Client: My target is a bacterial Rieske domain-containing protein: MAVFLKVAEIQSVLRGQGKKFNVGGKHIALFNIEGTYYAIDDTCTHKGGPLSEGKIEGSNVTCPWHGSIFDVRTGEVVRPPAPIGVSRYNVRVVGDDIEIEI

My starting nanobody is: QVQLVESGGGMVQPGGSLRLSCAASGFTFSSYLMSWVRRAPGKGPEWVSPVDRSGDLTSYADSVEGRFTISRDNAKNTLYLQMNSLKPEDTALYYCARSGTTGPPGLKSYWGQGTQVTVSS

Predicted complex (target, then binder):
């Protein structure tokens, strides 16, 4: 069953920032895009690069290893070499808590 | 309804060439990143090559780099894979894929039924 788990507080993920969290045994990258939070798998589908460490431009993140680009809102691949998108997770803010549904 | 139909597989000797085609229908082909995926006997899927929506940006698995070339013709809704210098380890069922994501709301991945490539003496 899906459940929302607290991963962070709103102050800990600043605008334009991405951070990795271990949520229910999954490595999830959480991004703050202009005050809206998005969560996707942290592991790039190309060769496993950490998306949370990637450069953020608009709603896109560039994997730091080989330059695959993903849309953090949907998990879709924008630019190869990654051949398939990553999982996307629902995020909600309850009070000051950021929660992710897994 | 999304349909992907692969063709062009067959039996070939090592060092030979084959050209695979994938006819796409039921969606706006030019709006999606497309990939070739293969499954060798007893193995899980290996992503062979993606190509971006326009056909300009490609990438290849290390095992096929320099031997395979992906291309697409958006006017004909067709994806291609040119396979040269084939090796026995290239023996696999080859699928055309429109890649998706997981999680709701998510973009479902679609695969065809595949075309068999067999490389043997």
């Amino acid at each position: 069953m899906a459940v929302f788990l607290k991963v962070a507080e709103i102050q800990s993920v600043l605008r334009g920032q991405g951070k990795k969290f271990n949520v229910g045994g999954k490595h999830i990258a959480l991004f703050n895009i202009e005050g809206t939070y998005y969560a996707i798998d942290d592991t790039c589908t190309h060769k496993g690069g950490p998306l949370s460490e990637g450069k953020i431009e608009g709603s896109n993140v560039t994997c730091p290893w080989h330059g695959s680009i993903f849309d953090v809102r949907t998990g879709e691949v924008v630019r190869p070499p990654a051949p398939i998108g990553v999982s996307r997770y629902n995020v909600r803010v309850v009070g000051d808590d950021i929660e992710i549904e897994i | 309804q999304v349909q992907l139909v692969e063709s062009g597989g067959g039996m070939v000797q090592p060092g030979g060439s084959l050209r695979l085609s994938c006819a796409a229908s039921g969606f706006t082909f030019s709006s999606y990143l497309m990939s070739w995926v293969r499954r060798a006997p007893g193995k899980g899927p290996e992503w062979v090559s993606p190509v971006d929506r326009s056909g300009d940006l490609t990438s290849y698995a290390d095992s096929v780099e320099g031997r395979f070339t992906i291309s697409r013709d958006n006017a004909k809704n067709t994806l291609y894979l040119q396979m040269n210098s084939l090796k026995p380890e290239d023996t696999a069922l080859y699928y055309c894929a429109r890649s998706g994501t997981t999680g709701p709301p998510g973009l479902k991945s679609y695969w065809g039924q595949g075309t068999q490539v067999t490389v043997s003496s």

How does it sit?

Consultant: All structures and binding effects here are computed, with nothing measured at the bench. Numbering is sequential along each chain, not an antibody scheme.

The nanobody mainly covers a target loop. Binder Leu33, Trp47, Pro50, Leu57 and Ser59 gather around the stretch containing target Pro80, Pro81 and Pro83. In CDR3, binder Ser99 and Gly100 hydrogen-bond to the backbones of target Pro83 and Gly85 respectively, and binder Thr102 bonds to target Ser87. Each step is compared with the baseline, the best design so far.

Client: What do S35V and L107N do?

Consultant: Together they are predicted to be advantageous, and both enter the baseline. In CDR1, binder Val35 packs against target Pro83, where serine bonded to the backbone. In CDR3, Asn107 only grazes target Glu76, which leucine rested on. Valine may suit the nonpolar proline ring, but neither change can be credited alone.

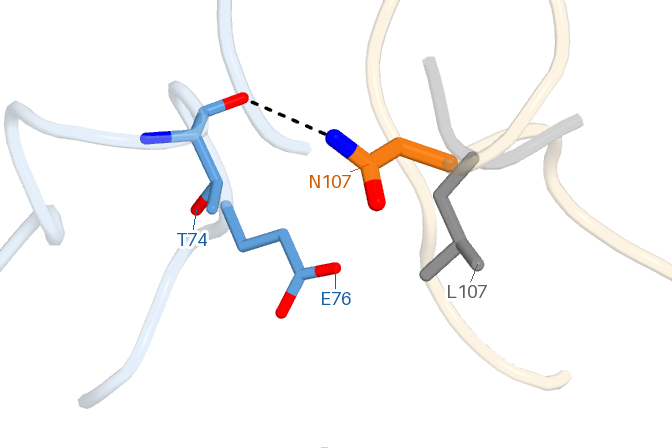
L107N is shown near target Thr74 and Glu76, with the old side chain gray, the new one orange and target residues blue. Throughout, dashed lines are the polar contacts of just the one model drawn; the text counts only contacts that most of the models share.

Client: What about N107S?

Consultant: Predicted affinity is much lower, so Asn107 stays. That binder residue hardly reaches target Glu76, yet with serine the nanobody has no reliable placement. So light a contact does not explain the loss.

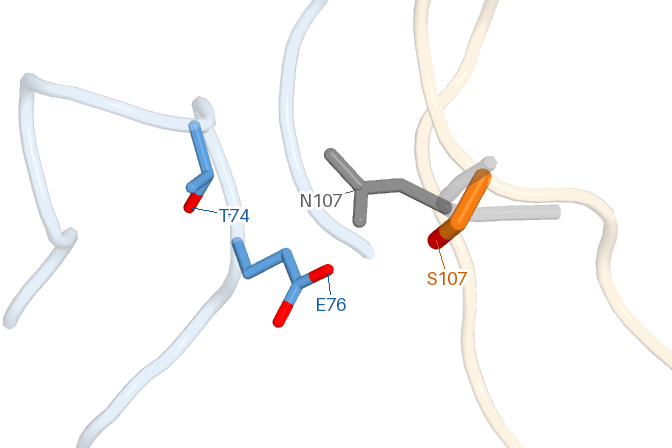
N107S appears beside target Thr74 and Glu76.

Client: And S109Y, also in CDR3?

Consultant: It is predicted to be severely damaging and is dropped. Binder Ser109 just brushes target Ile84, while the variant cannot be positioned with confidence. Perhaps there is too little room for an aromatic ring.

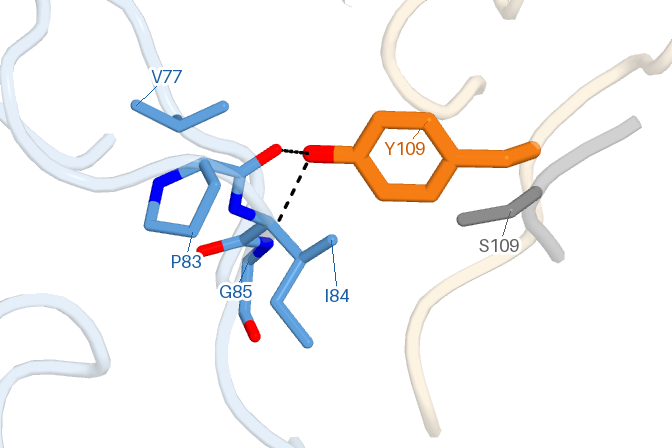
S109Y is drawn with target Val77, Pro83, Ile84 and Gly85.

Client: How do T102P and N107P fare?

Consultant: The pair has far lower predicted affinity, and the baseline stands. Binder Thr102 lies against target Ile84 and hydrogen-bonds to Gly85 and Ser87, whereas binder Asn107 makes little contact. The variant has no dependable pose. Proline lacks both a backbone NH and a hydroxyl, so it could disrupt threonine's bonds, although either proline might distort CDR3.

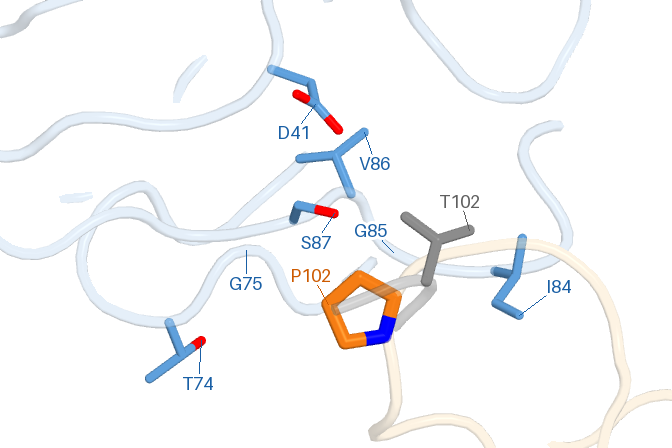
T102P is overlaid on the baseline's pose, near target Ile84, Gly85, Val86 and Ser87.

Client: What happens with S99G?

Consultant: Predicted affinity is sharply lower, so serine remains. Binder Ser99 bonds to the backbone of target Pro83, and with glycine no convincing complex emerges. Losing the hydroxyl and loosening CDR3 are both plausible causes.

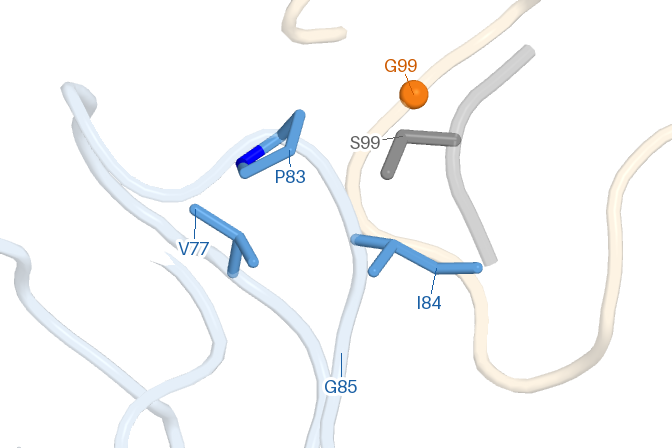
S99G is shown with target Val77, Pro83, Ile84 and Gly85.

Client: And L57W, in CDR2?

Consultant: Predicted affinity is higher, and Trp57 joins the baseline. Binder Leu57 touches target Arg79 and Pro80, while tryptophan rests on Arg79 alone. A broad aromatic face can pair well with arginine's flat, positively charged group, which may outweigh the lost proline contact.

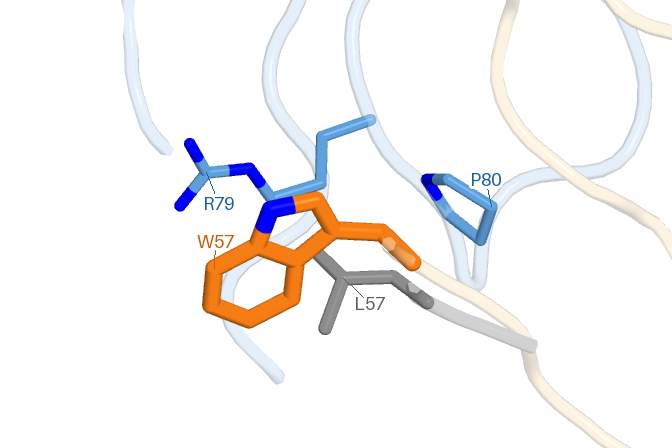
L57W appears beside target Arg79 and Pro80.

Client: What about P50V with W57Y?

Consultant: That combination is predicted to be very damaging, and neither change is kept. Binder Pro50 sits against target Pro80 and Pro83, and binder Trp57 against target Arg79, but the variant's position is uncertain. Valine may reshape CDR2, or tyrosine may offer too little surface; their effects cannot be separated.

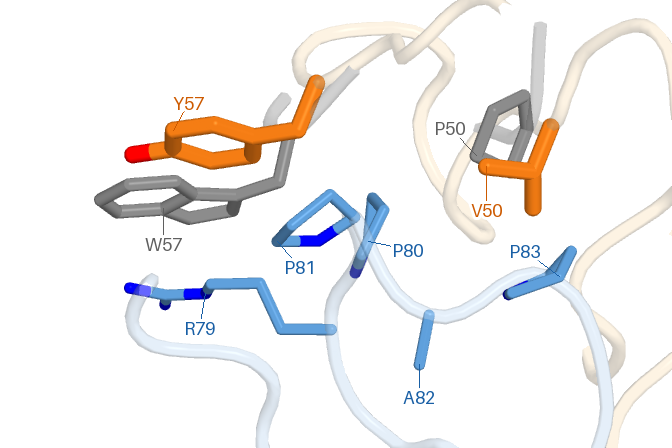
P50V and W57Y are drawn with target Arg79 through Pro83.

Client: How about G100F and P105D in CDR3?

Consultant: Predicted affinity is far lower, leaving the baseline as it is. Binder Phe100 presses on target Ile84, Gly85 and Val86 but lacks glycine's backbone bond to Gly85. Binder Asp105 gives up proline's contact with target Arg88. Binder Thr102 also loses its hold on target Ile84 and Gly85, and binder Asn107 loses the hydrogen bond it makes to target Glu76 in this baseline. The bulky ring may wedge the backbones apart, though aspartate could contribute.

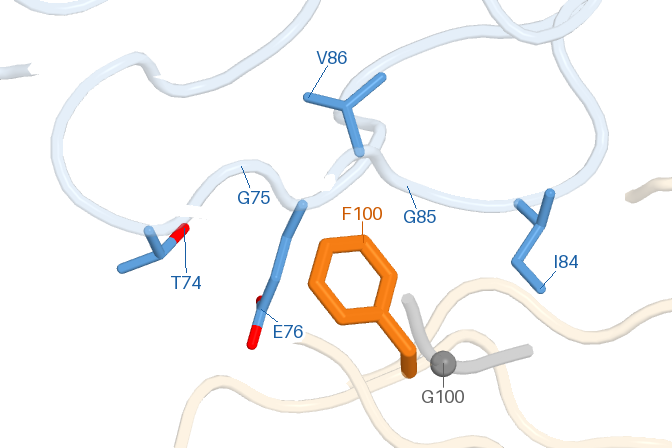
G100F is shown among target Glu76, Ile84, Gly85 and Val86.

Client: And G103Q with P104Y?

Consultant: They are predicted to be tolerated, with affinity about unchanged, and are not carried forward. Binder Gln103 retains glycine's backbone bond to target Ser87. Binder Tyr104 skims target Ser87, where proline skims both Ser87 and Arg88, and binder Thr102 stops packing against target Ile84. The new side chains seem to find room at the interface's edge.

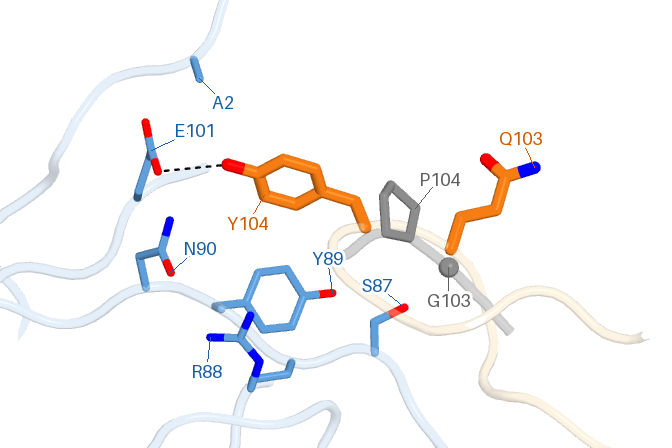
G103Q and P104Y appear with target Ser87, Arg88, Tyr89 and Asn90.

Client: What do P105G and N107L do?

Consultant: This step is predicted to be advantageous and becomes the baseline. Binder Gly105 lacks proline's contact with target Arg88, and the restored Leu107 packs against target Glu76 in place of asparagine's hydrogen bond. Binder Thr102 gains a bond from its backbone to target Ser87. Glycine may let CDR3 settle, leucine may fit better, or both.

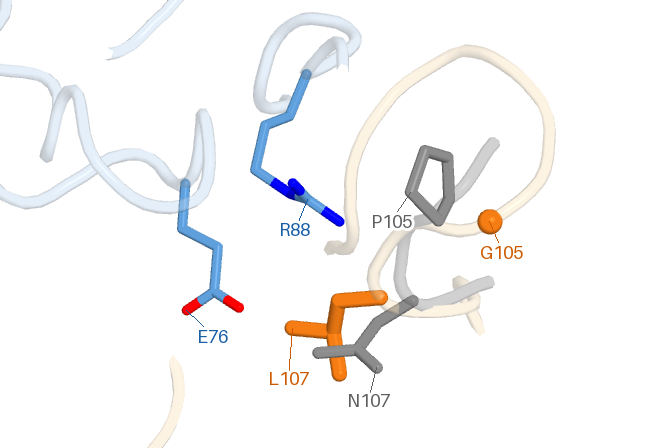
P105G and N107L are drawn with target Glu76 and Arg88.

Client: What about S59D in CDR2?

Consultant: It is predicted to be strongly damaging, so Ser59 stays. Either binder residue lies against target Pro81, and the contacts offer no explanation. One possibility is the cost of partly burying a charge beside a nonpolar ring.

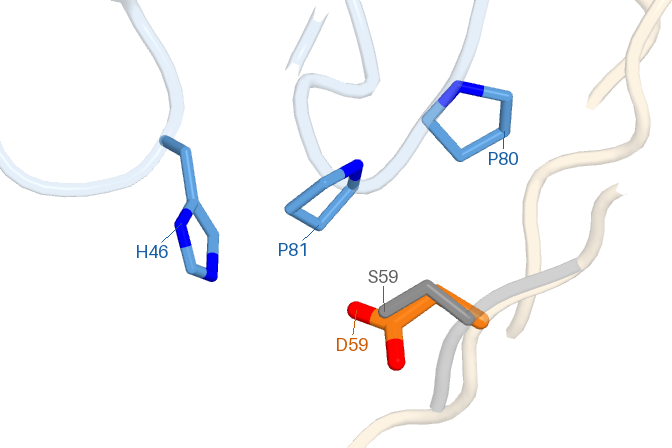
S59D is shown near target His46, Pro80 and Pro81.

Client: And L107H?

Consultant: Predicted affinity is lower, and leucine is retained. Binder His107 packs against target Glu76 as leucine does, and adds a hydrogen bond to it. That bond may not repay the cost of drawing polar groups away from water.

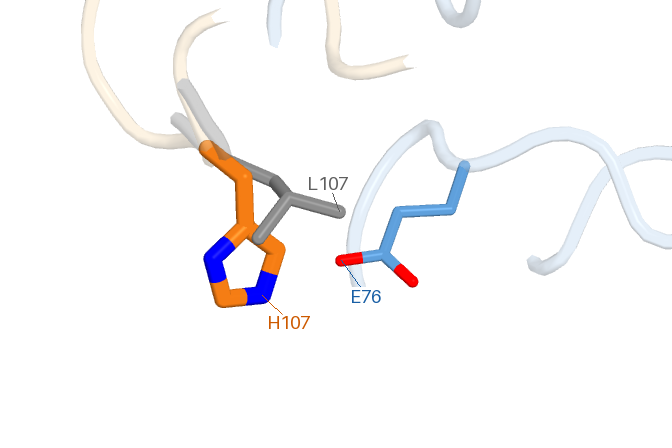
L107H appears beside target Glu76.

Client: How do P50S and T101S fare?

Consultant: They give much lower predicted affinity and are set aside. In this baseline, binder Pro50 nestles against target Pro80, Pro81 and Pro83, while binder Thr101 meets target Glu76 and Gly85. The variant has no trustworthy placement. Both changes remove nonpolar surface, so either could undermine the fit.

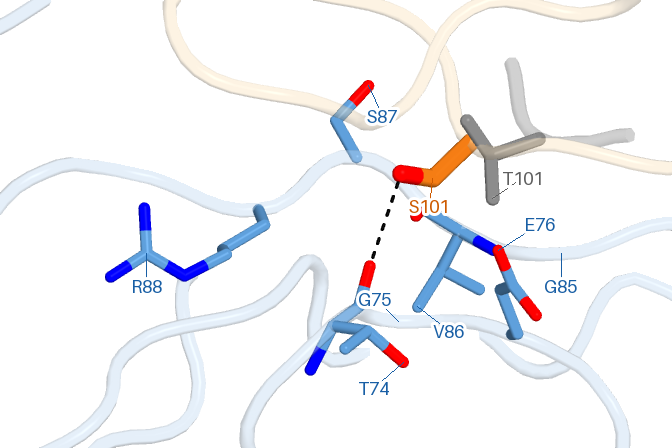
T101S is drawn with target Gly75, Glu76, Gly85 and Val86.

Client: What about P50W and T101K at the same positions?

Consultant: These are predicted to be severely damaging, and the baseline holds. The snug contacts of binder Pro50 and Thr101 give way to an uncertain pose. Since smaller and larger replacements both fare poorly, shape probably matters at one or both positions.

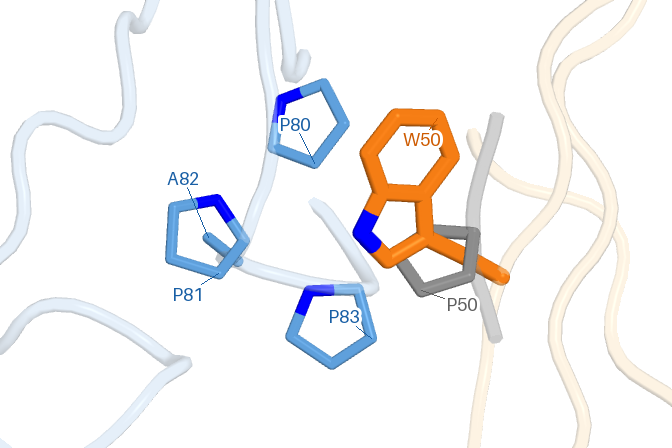
P50W is shown with target Pro80, Pro81, Ala82 and Pro83.

Client: And R53A with T102N?

Consultant: Predicted affinity is far lower, so neither is adopted. In CDR2, binder Ala53 loses arginine's faint contact with target Val77 and Val78. Binder Asn102 keeps the packing on target Ile84 and the bonds made by its own backbone, but loses threonine's other bonds to target Ser87. Binder Trp57 gains contact with target Pro80. The missing hydroxyl is a likely cause, though R53A may share the blame.

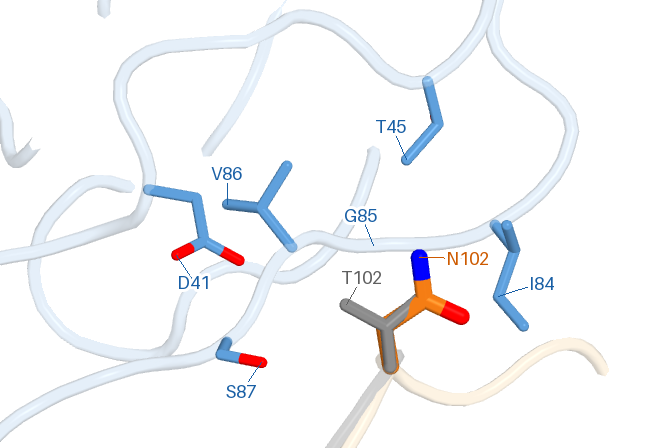
T102N appears among target Ile84, Gly85, Val86 and Ser87.

Client: What do W57D and S109Q do?

Consultant: The pair is predicted to be damaging and is not kept. Binder Asp57 still touches target Arg79 and adds a salt bridge, while binder Gln109 packs against target Ile84, which serine only brushes. An exposed salt bridge may be worth less than tryptophan's broad face, but glutamine could also be responsible.

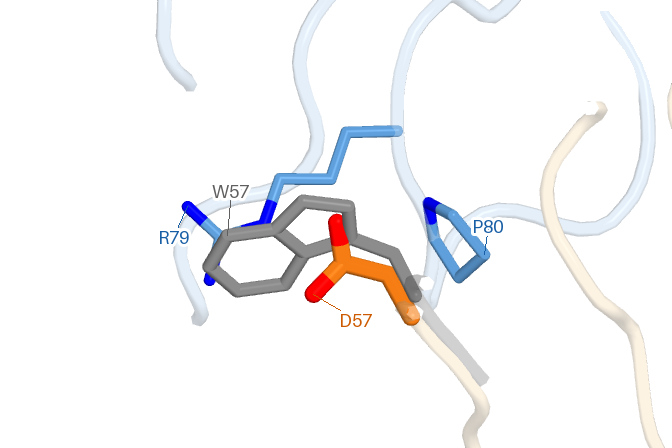
W57D is drawn beside target Arg79 and Pro80.

Client: Which design comes out best overall?

Consultant: The one carrying S35V, L57W and P105G, with Leu107 as at the start: QVQLVESGGGMVQPGGSLRLSCAASGFTFSSYLMVWVRRAPGKGPEWVSPVDRSGDWTSYADSVEGRFTISRDNAKNTLYLQMNSLKPEDTALYYCARSGTTGPGGLKSYWGQGTQVTVSS

Its predicted affinity is much higher than the starting design's, and its interface is modelled with moderate confidence.

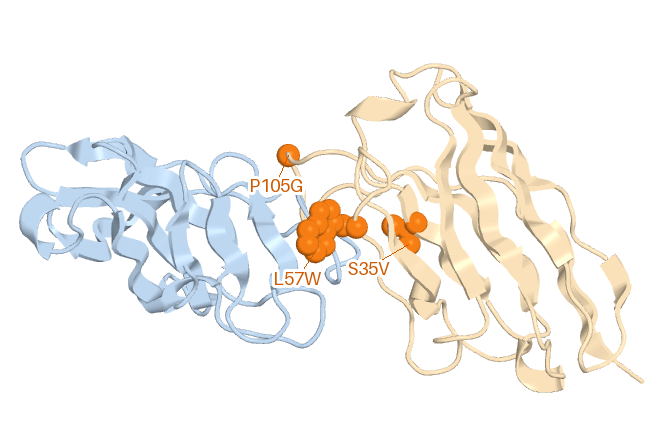
The whole final complex has the target pale blue and the binder pale orange, with side chains that differ from the start as orange spheres.

Client: So what does this target want from a binder?

Consultant: The predictions favor largely nonpolar packing around target Pro80, Pro81 and Pro83, supplied by binder Leu33, Trp47 and Pro50, with a small, uncharged Ser59 alongside. Against target Arg79, they favor the large aromatic face of binder Trp57.

They also favor a CDR3 that follows target Pro83 through Ser87 closely, with hydroxyls at binder Ser99 and Thr102, no side chain at Gly100 and a compact Thr101. Against target Glu76, binder Leu107 is preferred to histidine. Binder positions 103 and 104 accept larger residues, while Val35 and Gly105 are supported only as parts of paired changes.

On the binder, the predictions argue against aspartate at 59, glycine at 99, serine at 107 and tyrosine at 109. Paired changes also caution against replacing Pro50, Gly100, Thr101 or Thr102. An extra hydrogen bond or salt bridge does not ensure higher predicted affinity, so preserving close packing and backbone pairing comes first.